Mutations in a minibinder against ArsD

The target is the arsenical resistance operon trans-acting repressor ArsD from a Bacteroidota bacterium.

Target sequence: MKLELFEPSLCCDSGVCGPEPDKVLIDLQNTIQLLKKAGVETKRYAINQAPLVFVQNVVVRDFIKANGPGKLPLAVLDNKIIKTGDYPTVDELKALIPELNE

Starting binder sequence: GIEEFIEFFRELKEYVIENPDDDVIDLAEEIIEEIARSAIARYRRRRNNRRAKREVRKIIRYVIEFKDLLKDLRLRRR

Folding the sequences together gives this model.
Amino acid sequence: MKLELFEPSLCCDSGVCGPEPDKVLIDLQNTIQLLKKAGVETKRYAINQAPLVFVQNVVVRDFIKANGPGKLPLAVLDNKIIKTGDYPTVDELKALIPELNE
Amino acid sequence: GIEEFIEFFRELKEYVIENPDDDVIDLAEEIIEEIARSAIARYRRRRNNRRAKREVRKIIRYVIEFKDLLKDLRLRRR
């Protein structure tokens, strides 16, 4: 089971912009750790850091063709889109991944 | 950094040359335009940084050259 996150260009190299760390990134990191503990492989791809992956993935390519890159991030679980325009929450993932509830 | 960006451009360029379908070309152009917008936004936040200004100019030059290649590939497909 593999979760892939196709992300927009971040406004800075580290993903931290300005004096306040992005709470979304902190929450995402915690979510990724939970996924790893449940045996779910997790990958993150920013469009300005891994553009080839976006071009090679048919699901991602079709999504961007229909909606544009402004509708990122895109969450893909086992080649199926589960969330668009925002990151999935822990509760959303628990509904889709029974192992997270154990 | 700028060295990783140049490598990503080279890899994307090679893939598009080897796979010159209209869908691949169109997406590559969308990606390159997004990268250019991101680079310009970084420059605006660091406008008094000479290195950041030089890096953005180089990125834009690569984007322009890449778009010219995509245009040529589209013409050859027609």
């Amino acid at each position: 089971m593999k979760l892939e996150l196709f992300e927009p260009s971040l406004c800075c190299d580290s993903g931290v912009c300005g004096p306040e760390p992005d709470k979304v990134l902190i929450d995402l990191q915690n979510t990724i750790q939970l996924l790893k503990k449940a045996g779910v492989e997790t990958k993150r791809y920013a469009i300005n850091q891994a553009p080839l992956v976006f071009v090679q993935n048919v699901v991602v390519r079709d999504f961007i063709k229909a909606n544009g890159p402004g509708k990122l991030p895109l969450a893909v679980l086992d080649n199926k889109i589960i969330k668009t325009g925002d990151y999935p929450t822990v509760d959303e993932l628990k509904a889709l991944i029974p192992e997270l509830n154990e | 950094g700028i060295e990783e960006f140049i490598e990503f451009f080279r890899e994307l360029k090679e893939y598009v040359i080897e796979n010159p379908d209209d869908d691949v070309i169109d997406l590559a152009e969308e990606i390159i335009e997004e990268i250019a917008r991101s680079a310009i936004a970084r420059y605006r936040r660091r406008r008094n940084n000479r290195r950041a200004k030089r890096e953005v100019r180089k990125i834009i030059r690569y984007v322009i050259e890449f778009k010219d290649l995509l245009k040529d590939l589209r013409l050859r497909r027609r």

All structures and outcomes here are computed predictions, and none has been tested experimentally.

1. Mutating Glu30 to Ile, in the binder's second helix, greatly improves predicted binding. The starting design has no reliable placement on the target, whereas the mutant settles with Ile30 against Pro69 in a target loop. A branched hydrocarbon probably suits the nonpolar proline ring better than a carboxylate, which is costly to remove from water. This design becomes the incumbent, the best so far and the basis for the next round.

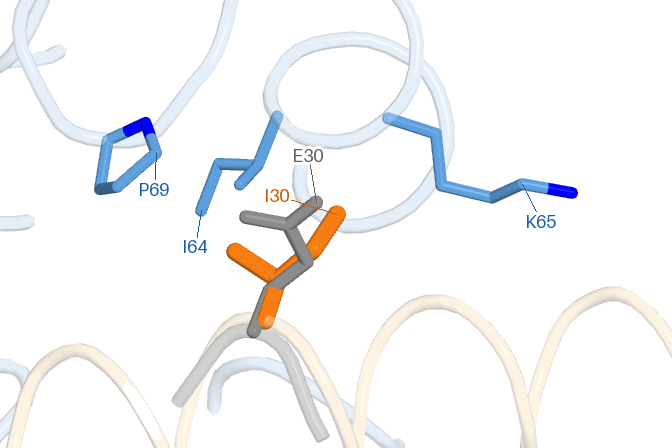
Glu30 to Ile beside target Ile64, Lys65 and Pro69, with the old side chain in gray, the new one in orange and target residues in blue. Dashes in these pictures mark polar contacts in a single prediction; the text counts only contacts that most of the models share.

2. Leu27 to Phe, in the second helix, lowers predicted affinity. Leu27 lies against target Val55, Arg61, Ile64 and Lys65; Phe reaches target Phe54 but gives up Lys65. Binder Arg45 also loses its hydrogen bond to the backbone of target Cys11. The rigid ring may be too bulky for this site, and Leu stays.

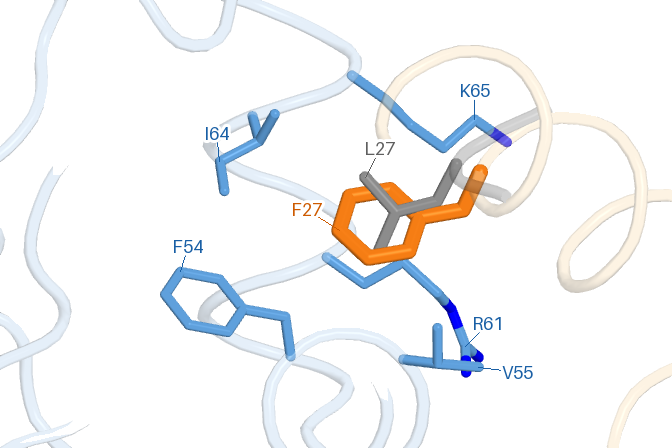
Leu27 to Phe, with target Phe54, Val55, Arg61, Ile64 and Lys65.

3. With Glu11 to Trp, in the first helix, predicted binding is sharply reduced. Glu11 only grazes target Leu52, yet the mutant can no longer be placed with confidence. The large indole may not fit at this edge of the interface, although there is no dependable structure to show it. The mutation is dropped.

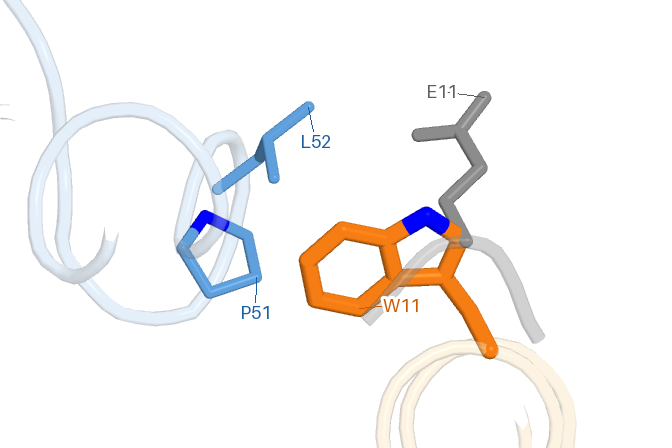
Glu11 to Trp, with target Pro51 and Leu52.

4. Ile31 to Glu, in the second helix, gives a lower predicted affinity. Both side chains rest on target Ile47 and Pro51, and the mutant adds contacts from binder Val24 to target Arg61 and from binder Leu27 to target Phe54. These apparently do not offset the cost of holding a charge against a nonpolar surface, and the incumbent stands.

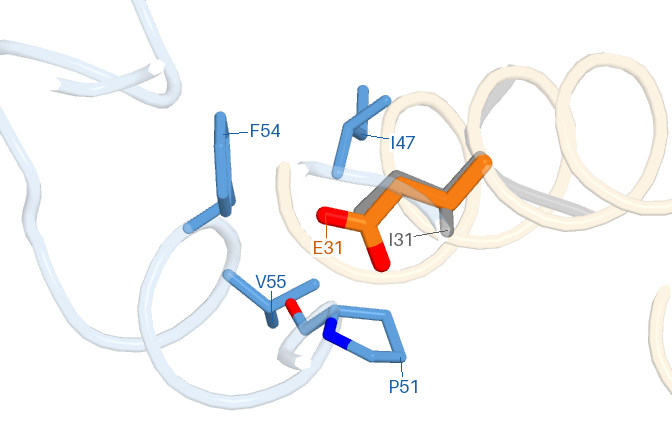
Ile31 to Glu, with target Ile47, Pro51, Phe54 and Val55.

5. Arg42 to Gln, farther along the second helix, leaves predicted binding essentially unchanged. Arg42 forms a salt bridge with target Asp13, while Gln merely brushes target Asn48. The bridge seems to contribute little, as is common for ion pairs exposed to water. The incumbent keeps Arg.

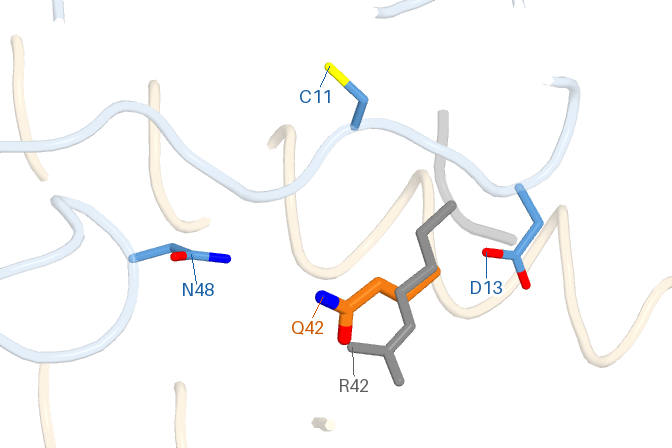
Arg42 to Gln, with target Cys11, Asp13 and Asn48.

6. Asp26 to Asn, early in the second helix, reduces predicted binding. Asp26 lies against target Lys65 and forms a salt bridge with it, but Asn holds no lasting contact with the target. Because the two side chains are nearly the same size, the negative charge is probably what matters. Asp is retained.

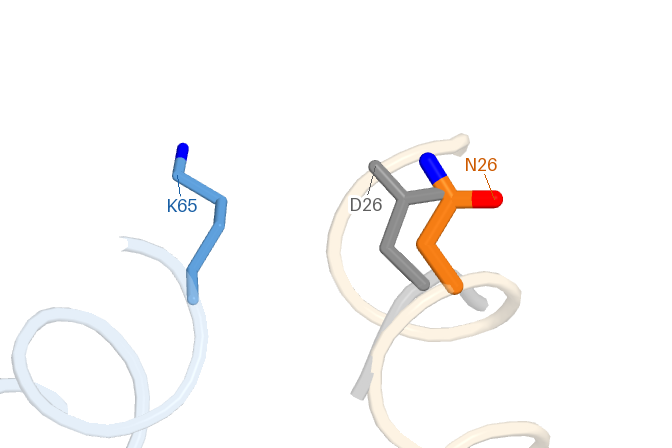
Asp26 to Asn, with target Lys65.

7. Ile31 to Arg makes predicted affinity much lower. The packing of Ile31 on target Ile47 and Pro51 gives way to a complex with no reliable arrangement. Together with round 4, this suggests that the nonpolar patch resists charge of either sign, and the length of Arg may add crowding. Ile remains.

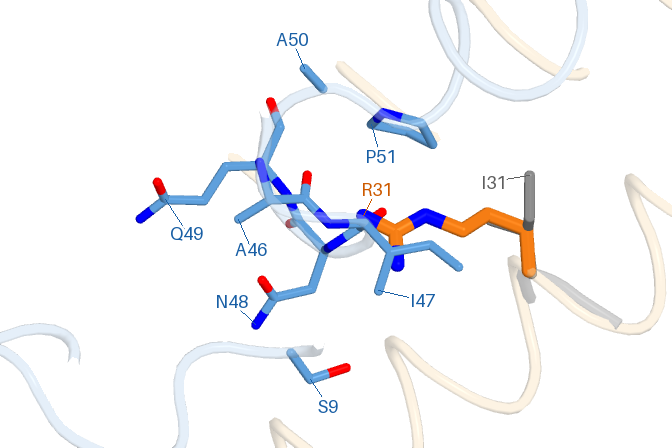
Ile31 to Arg, laid onto the earlier design's pose, with target Ser9 and the stretch from Ala46 to Pro51.

8. After Asp22 to Ser, at the start of the second helix, predicted binding is about the same. Neither side chain engages the target. The hydrogen bond from binder Arg45 to the backbone of target Cys11 disappears without evident cost, so its loss is unlikely to explain round 2. The mutation is not carried forward.

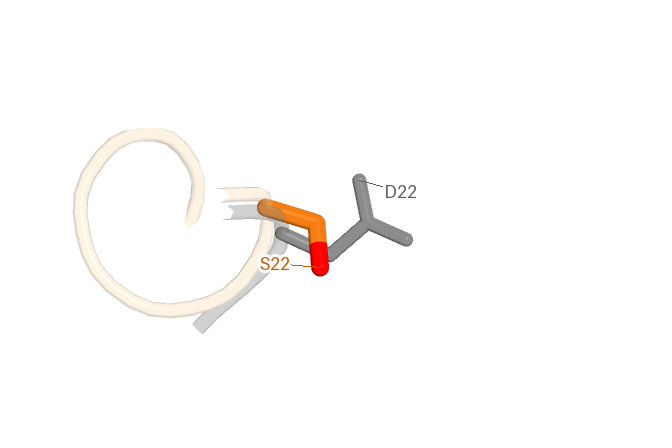
Asp22 to Ser, with no target residue near enough to be drawn.

9. Ile30 to Tyr lowers predicted affinity. Tyr keeps the contact with target Pro69 and extends to target Ile47, while binder Val24 gains target Arg61. However, the salt bridge between binder Asp26 and target Lys65 breaks. The larger ring may shift the helix enough to disturb that pair, and the incumbent keeps Ile.

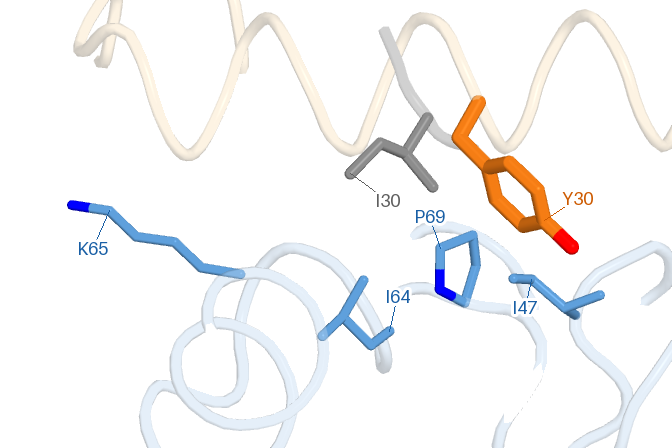
Ile30 to Tyr, with target Ile47, Ile64, Lys65 and Pro69.

10. Glu11 to Ile has no clear effect on predicted binding. Ile packs against target Leu52, which Glu hardly reaches. Binder Ile31 and Ser38 gain contacts with target Phe54 and Asn48, respectively, but binder Leu12 leaves target Val55. Since a nonpolar residue is tolerated here, the trouble with Trp in round 3 is more likely its bulk. Glu stays.

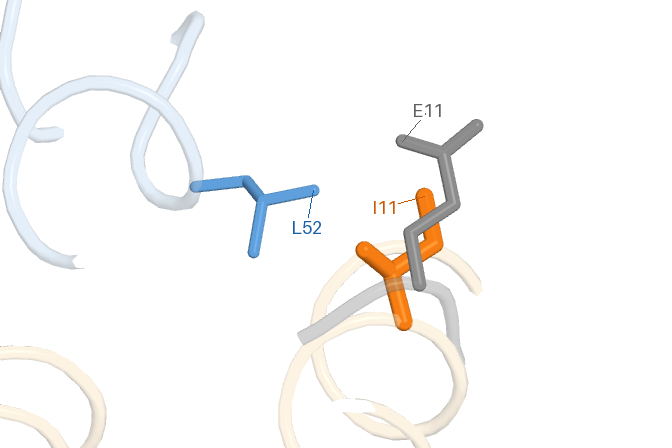
Glu11 to Ile, with target Leu52.

11. Predicted binding is reduced by Asp23 to Glu, near the start of the second helix. Asp23 forms a salt bridge with target Lys65, whereas Glu only skims target Arg61 and Lys65. Binder Ile35 gains target Ile47, but the bridge from binder Asp26 to target Lys65 is lost, as are hydrogen bonds from binder Glu34 and Arg45 to target Ser9 and Cys11. The charge is the same, so the extra methylene probably misplaces the carboxylate. Asp is kept.

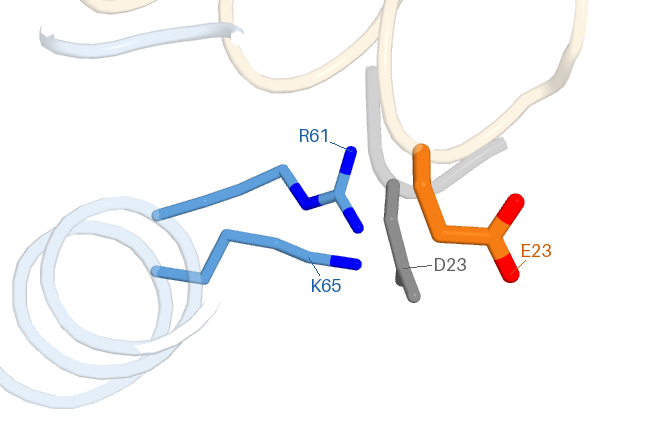
Asp23 to Glu, with target Arg61 and Lys65.

12. Phe8 to Val, in the first helix, improves predicted binding. Phe covers target Gln49 and Pro51, and Val touches only Pro51. Binder Glu11, Asp23 and Ile35 now pack against target Leu52, Arg61 and Ile47, respectively, although binder Leu12 loses target Val55. Removing the ring may let the helices seat more comfortably. This design becomes the incumbent.

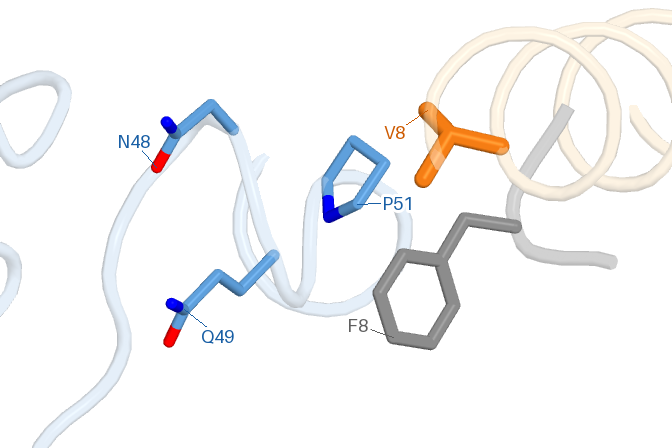
Phe8 to Val, with target Asn48, Gln49 and Pro51.

13. Arg45 to Met, late in the second helix, leaves predicted affinity where it was. In this incumbent Arg45 makes only glancing contact with target Cys11, and Met makes no steady contact at all. The position appears peripheral, and the mutation is not adopted.

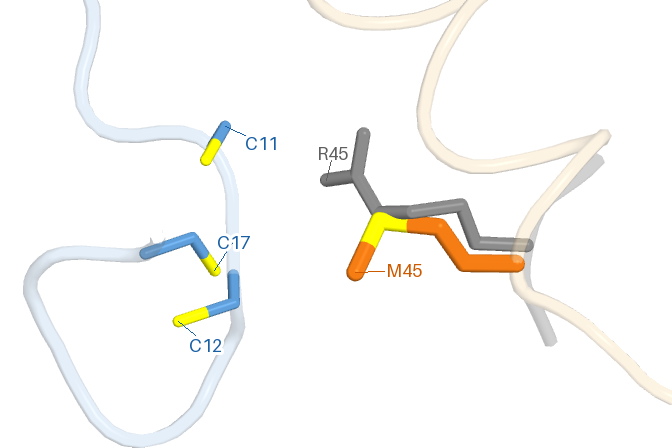
Arg45 to Met, with target Cys11, Cys12 and Cys17.

14. With Val8 to Asn, predicted binding is effectively unchanged. Asn rests on target Gln49 instead of Pro51, and binder Phe9 takes up contact with that proline. Binder Leu12 gains target Leu52 and Val55, while binder Glu11 loses its packing on target Leu52. Val and Asn perform alike, which suggests that modest size matters more than polarity here. Val is retained.

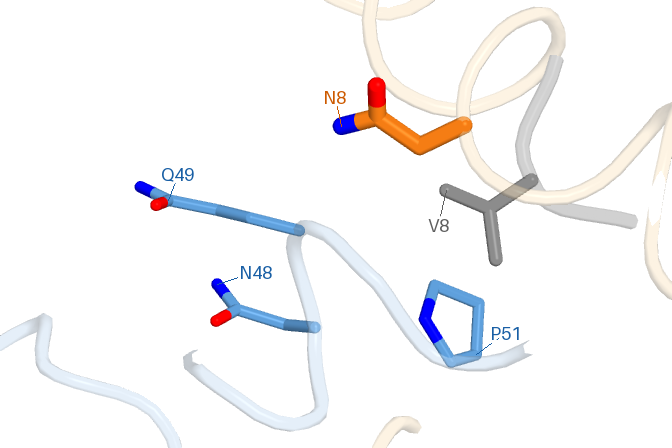
Val8 to Asn, with target Asn48, Gln49 and Pro51.

15. Ile30 to Lys reduces predicted binding. Ile30 packs on target Lys65 and Pro69, and Lys trades this for a hydrogen bond to the Lys65 backbone. The bridge from binder Asp26 to target Lys65 also goes, along with the packing of binder Asp23 on target Arg61 and binder Glu34 on target Ile47. The hydrogen bond seems a poor substitute for nonpolar contact, particularly when it brings a positive charge near another lysine. The incumbent stands.

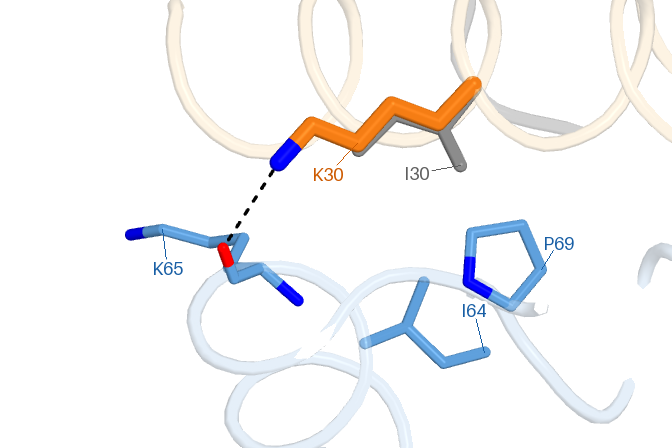
Ile30 to Lys, with target Ile64, Lys65 and Pro69.

16. Leu27 to Ala gives a higher predicted affinity. Ala keeps the contact with target Arg61 but gives up Val55, Ile64 and Lys65. Binder Leu12 and Val24 gain target Val55 and Arg61, respectively, while binder Glu11, Asp23 and Ile30 lose packing on target Leu52, Arg61 and Lys65. Binder Asp23 also nears the like-charged target Asp62. These contacts alone do not explain the gain, but the ranking of Ala over Leu over Phe suggests that space is tight, and Ala also favors helix formation. The mutant becomes the incumbent.

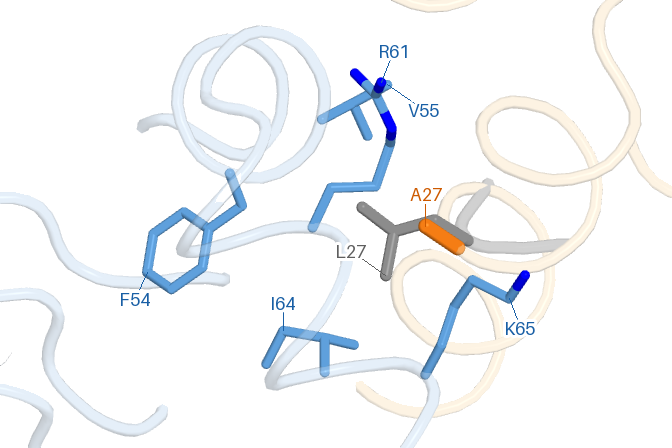
Leu27 to Ala, with target Phe54, Val55, Arg61, Ile64 and Lys65.

17. Ile60 to Arg, in the third helix, makes no appreciable difference to predicted binding. Neither residue holds a contact with the target, which probably explains why so large a chemical change is tolerated. Ile stays.

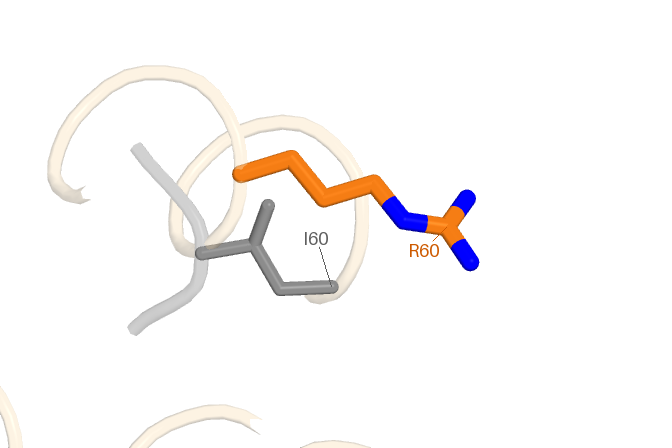
Ile60 to Arg, with no target residue close enough to be shown.

18. Val24 to Ile, in the second helix, leaves predicted binding much the same. Both branched side chains lie against target Val55 and Arg61, so the added carbon finds no new partner. The incumbent keeps Val.

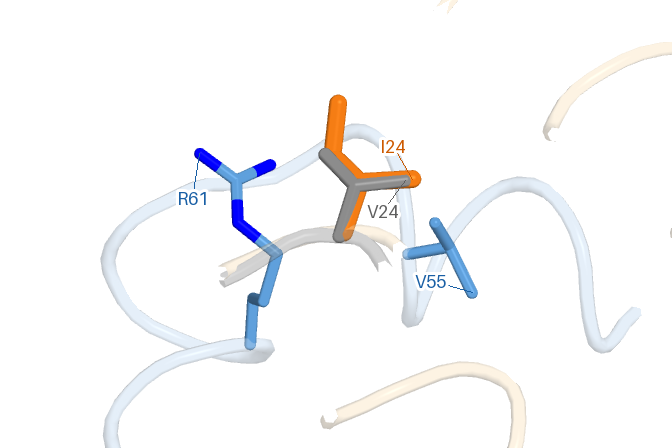
Val24 to Ile, with target Val55 and Arg61.

The best design overall is the incumbent from round 16, which carries Glu30 to Ile, Phe8 to Val and Leu27 to Ala. It has a confidently modelled interface and far better predicted binding than the starting design.

Final binder sequence: GIEEFIEVFRELKEYVIENPDDDVIDAAEIIIEEIARSAIARYRRRRNNRRAKREVRKIIRYVIEFKDLLKDLRLRRR

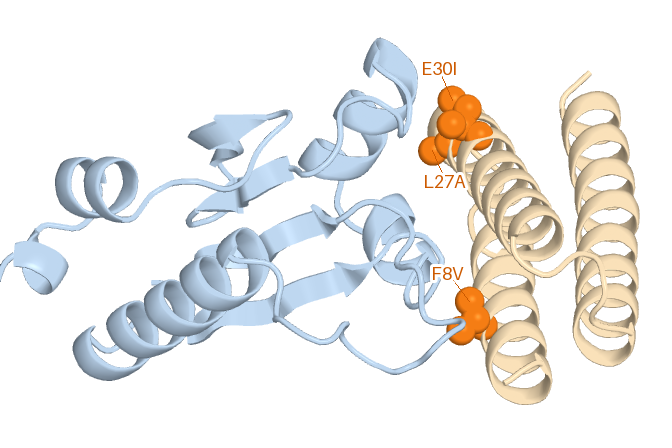
The whole final complex, with the target in pale blue, the binder in pale orange and side chains that differ from the start as orange spheres.

Against this target, the predictions favor a mostly nonpolar face built from the binder's first two helices, with acidic residues at its edge. They favor a branched aliphatic residue at binder position 30, where Ile packs on target Ile64 and Pro69, and at position 31, where Ile covers target Ile47, Pro51 and Phe54. Position 27, beside target Arg61, does best with Ala. Position 8, near target Pro51, suits a compact residue such as Val or Asn, and position 24 accepts Val or Ile against target Val55 and Arg61. Asp is preferred at both 23 and 26, where it pairs with target Lys65.

Other binder residues complete the modelled interface, though their preferences are untested. Leu12 and Tyr15 lie along the target helix around Leu52 and Val55, Glu34 hydrogen-bonds to target Ser9 and packs on target Ile47 and Pro69, and Ile35 rests on target Asn48 and Pro51.

The predictions disfavor the aromatic rings tried at binder positions 8, 11, 27 and 30, charged residues at 30 and 31, lengthening Asp23 and neutralizing Asp26. The substitutions at 22, 42, 45 and 60 make little difference. Additional contacts do not by themselves raise predicted affinity, and at positions 8 and 27 a smaller side chain that touches less of the target is favored.